Substitutions in a minibinder against a C_GCAxxG_C_C family protein

Our target was a bacterial protein of the C_GCAxxG_C_C family. The site lay toward its C-terminal end, on a surface of helices and loops that mixed aromatic, polar and acidic side chains.

The target sequence: MSDPIQLATDRFEQGYSCSQSLLTAFAPQFGLAEEFAIKITSPFGGGIARQGETCGAVTGALMVLGLKFGPNMGESNDTIYQLSQDFLCRFQEQHTFIKCKQLINFDLSQPDELIAAREANVFKQTCPLLVKTAAGIVQSMLVSRS

The starting minibinder, 74 residues long: SLDEAIDREIERRMRLLREEFRELQRELRENKKKGDRRRAREVQQLLRETSDMLEVLRQIRRAMRAAKAARENQ

Predicted structure:
């Protein structure tokens, strides 16, 4: 019942941002309380605070990868960079882009486009697929590298 | 005015490109489900081209609105 991919999707449908949905679905497995996961992901919605930049499902997924595979104090970032590049490659194979404004084709930093995106129902029709893809890639990487 | 007419035409063109983009997104998902990798790559290229055209239109509209604002402040 509580597979992390479905949990992330459910959280997004409950109104959490893409980034909150991703991190909260995985964070307890790795010792991060959901309350803190909500807070640290909150700026990344709407492509980083509605700036149309990197999709929140991507930033949230990268935070999960950092929690599990990130370096300890004094260790190099080389491994986590390689894992992150692999995630980005797999995500782009499915969805072509990583920026919010390219993925949904609305620039949320422009007030008239934010209104148009809501009217087009893009947050119900496109963004859930992005969350599901990001969560699926993360889960795949967790299984294959454990 | 001419500024307003051009702005409306840009918005109309952006709407058409967004519709095309959504159709391409649906096609990409179907091609991935069918395992048609060659067509999927072709559709991805079309998505990039459509996205680029939308960004160009967005930048043109932004520049025109800035120029209009500058003229009205003289």
């Amino acid at each position: 019942m509580s597979d992390p991919i479905q949990l992330a999707t459910d959280r997004f449908e409950q109104g959490y941002s893409c980034s909150q949905s991703l991190l909260t679905a995985f964070a307890p497995q790795f010792g991060l309380a959901e309350e803190f996961a909500i807070k640290i992901t909150s700026p990344f919605g709407g492509g980083i605070a509605r700036q149309g930049e990197t999709c929140g499902a991507v930033t949230g997924a990268l935070m999960v990868l950092g929690l599990k595979f990130g370096p300890n104090m004094g260790e190099s970032n080389d491994t986590i960079y390689q894992l992150s590049q692999d995630f980005l490659c797999r995500f782009q194979e499915q969805h072509t882009f990583i920026k919010c404004k390219q993925l949904i084709n609305f620039d949320l930093s422009q007030p008239d486009e934010l209104i148009a995106a809501r009217e087009a129902n893009v947050f119900k029709q496109t963004c859930p697929l992005l969350v599901k893809t990001a969560a699926g890639i993360v889960q795949s990487m967790l299984v294959s590298r454990s | 005015s001419l500024d307003e007419a051009i702005d409306r035409e840009i918005e109309r063109r952006m709407r058409l490109l967004r519709e095309e983009f959504r159709e391409l997104q649906r096609e990409l998902r179907e091609n991935k489900k069918k395992g048609d990798r060659r067509r999927a790559r072709e559709v991805q290229q079309l998505l990039r081209e459509t996205s680029d055209m939308l960004e160009v239109l967005r930048q043109i509209r932004r520049a025109m609105r800035a120029a209009k604002a500058a003229r009205e402040n003289q």

Two binder helices faced the site, covering the target's F97, N105 and F106 and bringing arginines up to its acidic D107, D112 and E113. Every complex was modelled, and every binding outcome was predicted rather than measured. Each trial was compared with the parent, meaning the best design up to that point.

1. We begin with R22I/S51L, whose predicted effect was negative. In the parent, R22 had only grazed target F106 and A120, while S51 rested against target F97. The variant could not be placed reliably on the target, so there were no new contacts to explain the result.

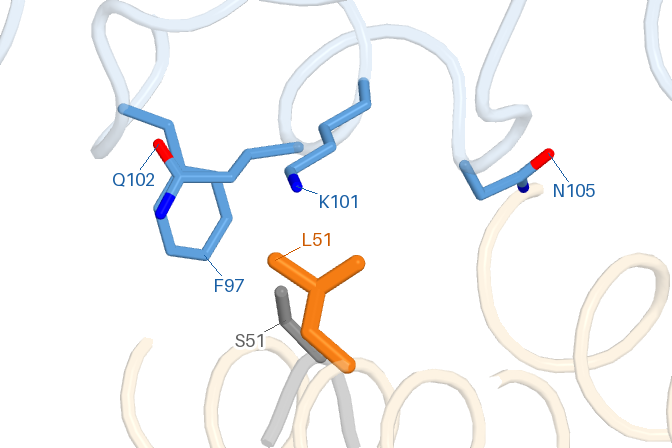
S51L is shown near target F97, Q102 and N105, with the old side chain gray, the new one orange and target residues blue. Dashes in these pictures mark polar contacts in a single prediction; the discussion ignores those that don't recur across predictions.

2. For Q44H/L47M, the predicted effect was neutral, and the parent stayed. Histidine kept glutamine's hydrogen bond to the backbone of target E93, lost the one to Q92 and bonded to T96. Methionine only brushed target F97, where leucine had packed.

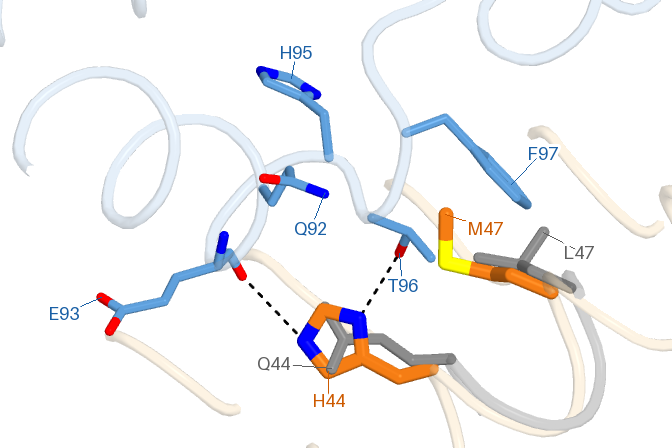
Q44H/L47M is shown beside target Q92, E93, T96 and F97.

3. K32Q/S51D had a positive predicted effect and became the parent. On helix 1, Q32 hydrogen-bonded to the target backbone at both E93 and Q94, where lysine had bonded only to E93. On helix 2, D51 stayed against target F97 and added a hydrogen bond to Q102, whose amide suits a carboxylate partner. Either new bond may have helped.

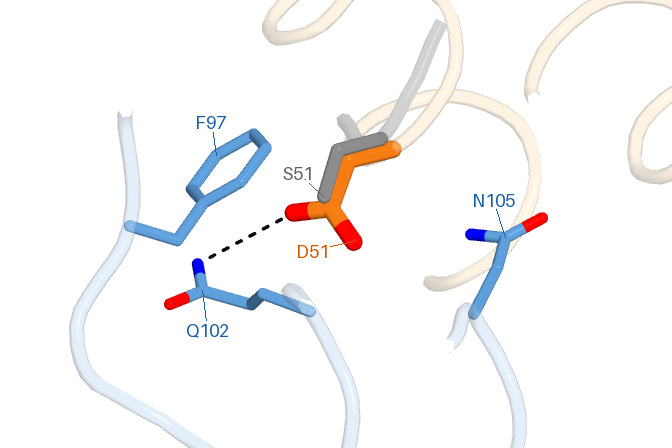
S51D is shown with target F97, Q102 and N105.

4. With R8A/R18N/I60L, the predicted effect was negative. Binder positions 8 and 60 made no lasting target contact in either form. The short, neutral N18 still reached target N105 and F106 but gave up arginine's salt bridge to E113, and binder R61 lost its bridge to target D112.

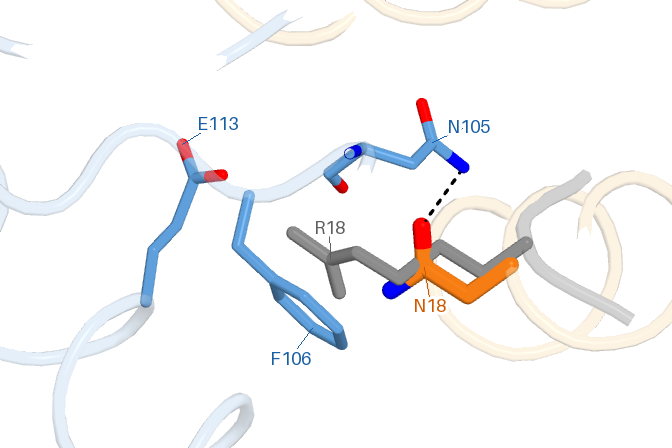
R18N is shown with target N105, F106 and E113.

5. The predicted effect of R18N/E23Q was also negative. Binder position 23 stayed out of the interface, and N18 made just a hydrogen bond to target N105, without arginine's contacts to F106 and E113. Two setbacks sharing R18N suggested that arginine suited this parent better.

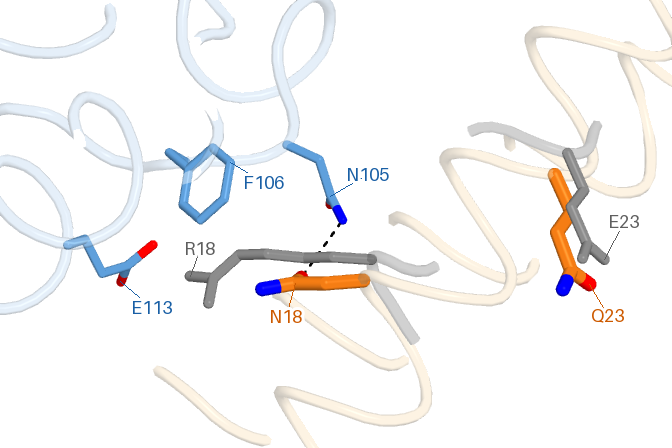
R18N/E23Q is shown with target N105, F106 and E113.

6. Next came R29L/R58H, neutral in its predicted effect and not kept. L29 extended the contact with target L129 to Q94 and H95, while H58 replaced a salt bridge to target E113 with a hydrogen bond and left D107. Gains and losses may have cancelled.

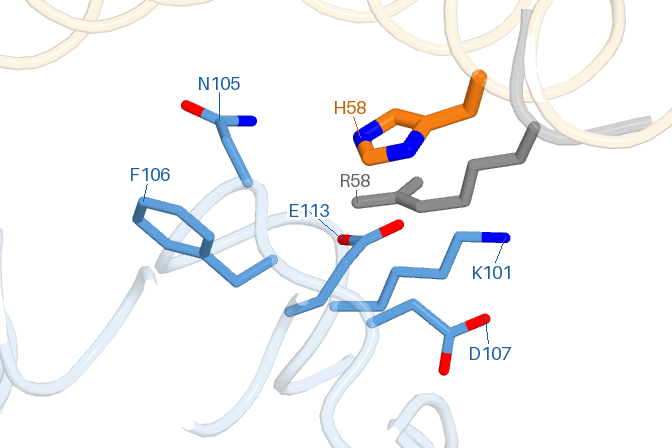
R58H is shown near target D107 and E113.

7. E11F/R18N/Q59E had a strongly positive predicted effect and became the parent. Binder E11 had held a negative charge near target D112, whereas phenylalanine lay against D112 and E113, plausibly trading repulsion for packing. N18 lost the salt bridge but made two hydrogen bonds to target N105 and touched F106. Binder M14 and R15 gained packing on target E113 and F106, respectively, and position 59 made no steady contact. Given the earlier results with R18N, F11 was the likeliest contributor, though it was not tested alone.

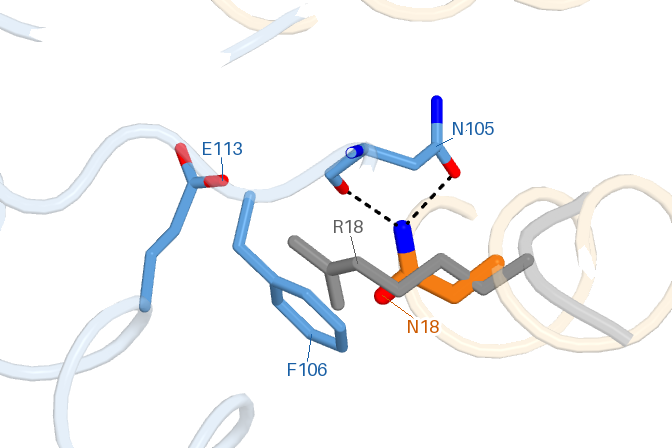
R18N is shown beside target N105, F106 and E113.

8. For F11E/N18R/R48I, the predicted effect was negative. R18 recovered its salt bridge to target E113, and I48 touched target T96 as well as F97. But the ring at binder position 11 was gone, as was R15's packing against target F106 and A116, and those losses apparently counted for more.

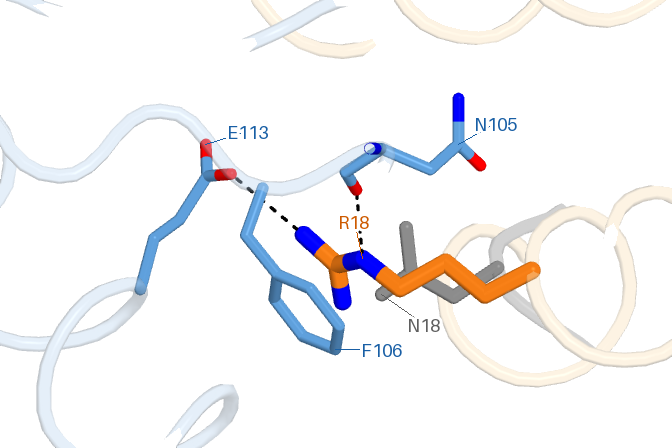
N18R is shown beside target N105, F106 and E113.

9. E4D/D51S/I60L gave a negative predicted effect. Of the three binder positions, only 51 steadily touched the target. Serine stayed against target F97 but lost aspartate's packing and hydrogen bond with Q102, the most probable cause.

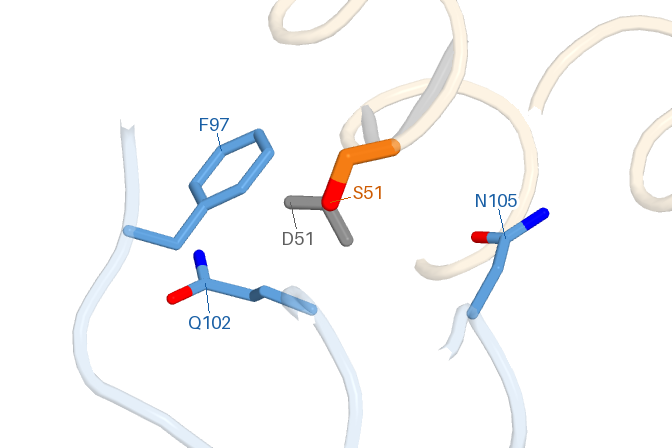
D51S is shown with target F97, Q102 and N105.

10. With Q32I/D51S, the predicted effect was again negative. Isoleucine touched target Q94, but its hydrocarbon side chain could not replace glutamine's hydrogen bonds to the target backbone. S51 once more lost target Q102, adding to the case for aspartate.

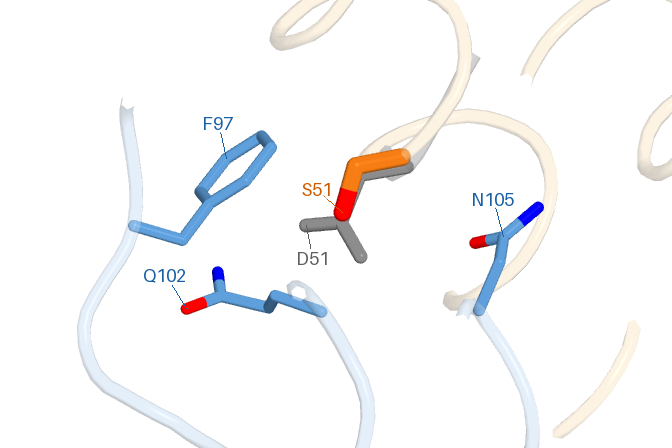
D51S is shown near target F97, Q102 and N105.

11. The predicted effect of N18R/D51Q was strongly negative. The longer, uncharged Q51 hydrogen-bonded to target N105 instead of Q102. R18 regained target E113, but binder M14 and R15 lost their packing. Arginine may have fitted poorly in a helix carrying F11, although the two substitutions could not be separated.

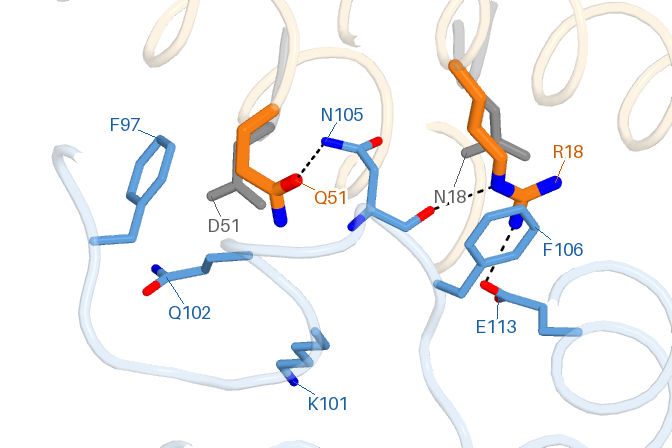
N18R/D51Q is shown with target F97, Q102, N105, F106 and E113.

12. F11E/R29W likewise had a strongly negative predicted effect. Tryptophan lay against target L129, as arginine had. Glutamate gave up the ring's packing and put a negative charge back beside target D112, which seemed the likelier problem, though tryptophan's bulk could have contributed.

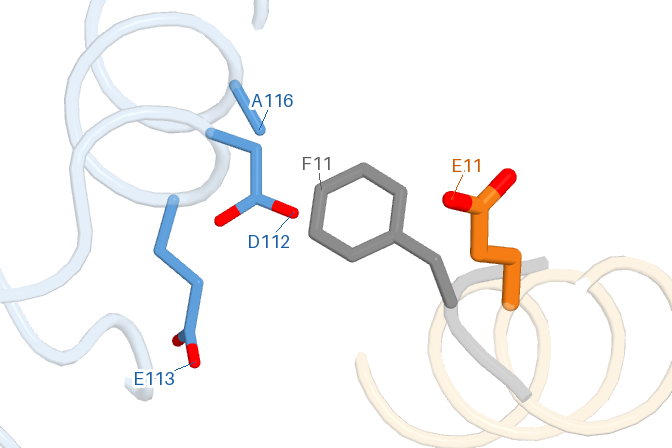
F11E is shown beside target D112, E113 and A116.

13. For L54V/V56E, the predicted effect was positive, and both substitutions passed into the parent. The smaller V54 only skimmed target N105, where leucine had packed, and binder position 56 had no steady contact before or after. Binder R15 left target F106 and gained a salt bridge to E119. These contacts did not clearly explain the gain.

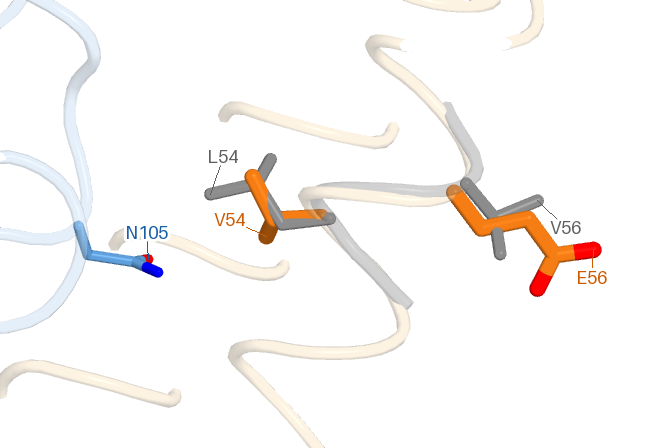
L54V/V56E is shown with target N105.

14. R58L/R65Y produced a strongly negative predicted effect. R58 had lain against target D107 and formed a salt bridge with E113, while R65 had hydrogen-bonded to target Q110. No dependable binding arrangement emerged for the variant, but removing two positive charges beside an acidic patch was a plausible cause.

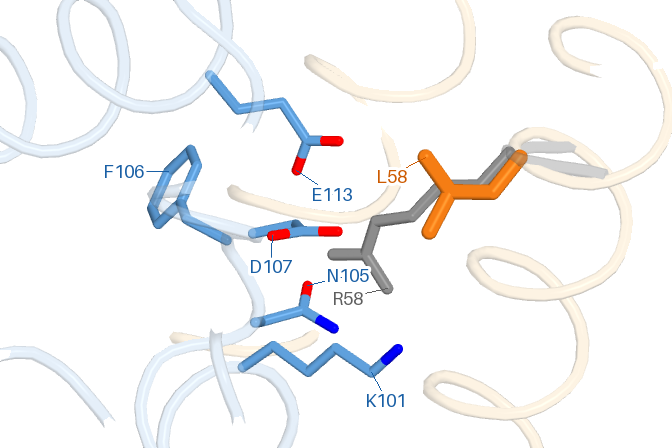
R58L is shown laid onto the parent's pose, near target D107 and E113.

15. The predicted effect of M14Q/R65K was neutral, leaving the parent in place. Q14 replaced packing against target E113 with a hydrogen bond, and K65 lost arginine's bond to target Q110. That tolerance hinted that R58 had been the greater loss in the previous trial, although lysine, unlike tyrosine, preserved the charge.

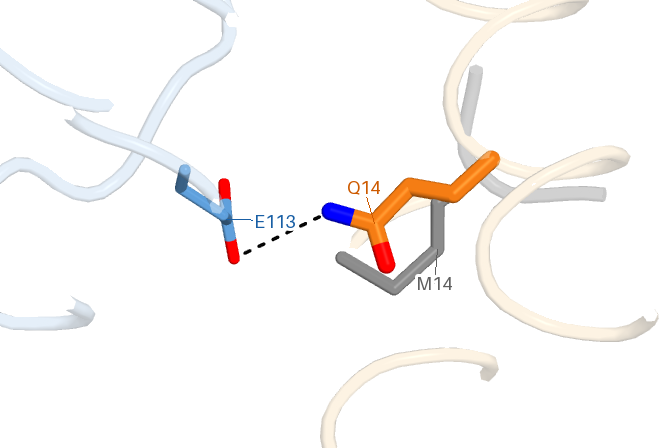
M14Q is shown beside target E113.

16. With N18G/R61A, the predicted effect was strongly negative. Glycine lost both hydrogen bonds to target N105 and the contact with F106, and it may also have loosened the helix. Alanine removed the salt bridge to target D112. Either loss could have mattered.

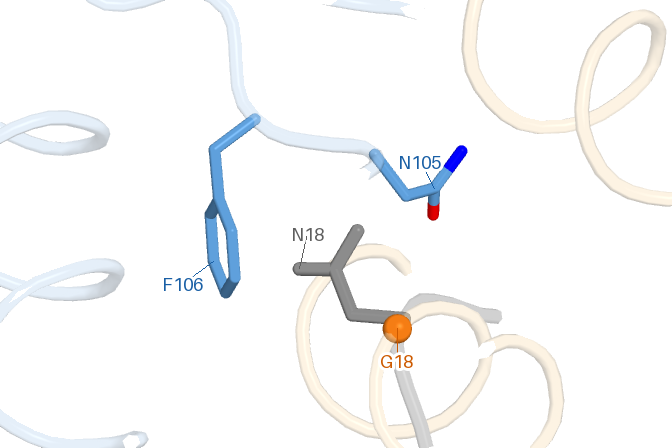
N18G is shown with target N105 and F106.

17. N18H/D51N had a negative predicted effect and was not kept. Histidine still touched target F106 but bonded to the backbone of I104 instead of N105. N51 kept aspartate's packing, lacked its charge, and bonded to the backbone of target Q102. The rearranged hydrogen bonds were apparently poorer substitutes.

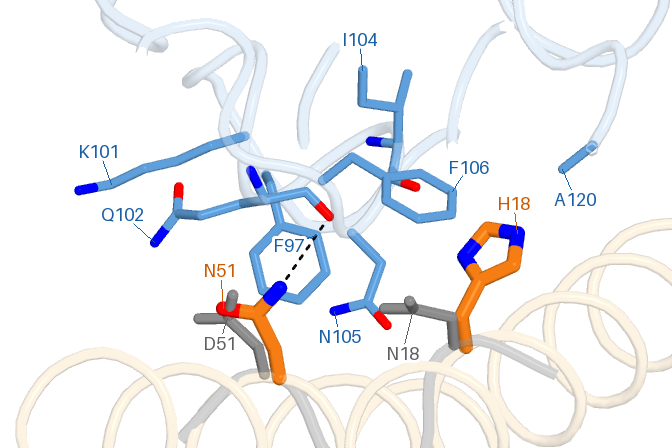
N18H/D51N is shown with target F97, Q102, I104, N105 and F106.

The best design overall came from trial 13. It carried E11F/R18N/K32Q/S51D/L54V/V56E/Q59E, and its predicted binding was far better than that of the starting design, with a confidently modelled interface.

Its sequence: SLDEAIDREIFRRMRLLNEEFRELQRELRENQKKGDRRRAREVQQLLRETDDMVEELREIRRAMRAAKAARENQ

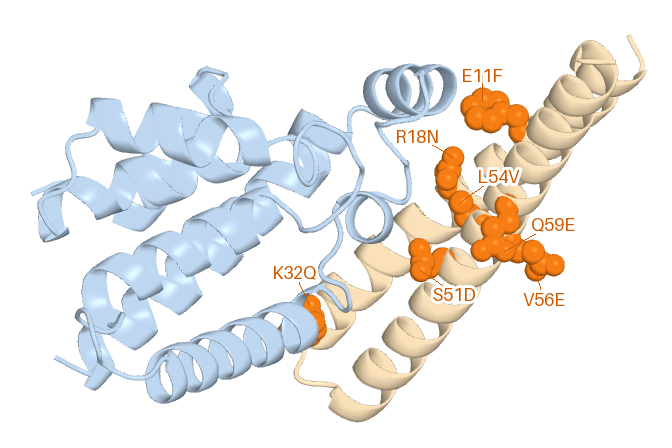
The whole final complex is shown with the target pale blue, the binder pale orange and side chains that differ from the start as orange spheres.

So what did this target want from a binder? On helix 1, the predictions favored phenylalanine at position 11 against target D112 and E113. Alongside that ring, they favored asparagine at 18, bonding to target N105. Glutamine at 32 suited the target backbone at E93 and Q94. On helix 2, they favored aspartate at 51 for target Q102, and arginines at 58 and 61 for target E113 and D112. Binder F21, L47 and R48 covered target F97, and binder Q25 bonded to the backbone of target L103, though F21 and Q25 were never varied.

Because substitutions always came in groups, these preferences remained inferences. With that caution, the predictions argued against an acid at binder position 11, glycine at 18, replacing the aspartate at 51, and stripping away the positive charges that faced the target's acidic patch.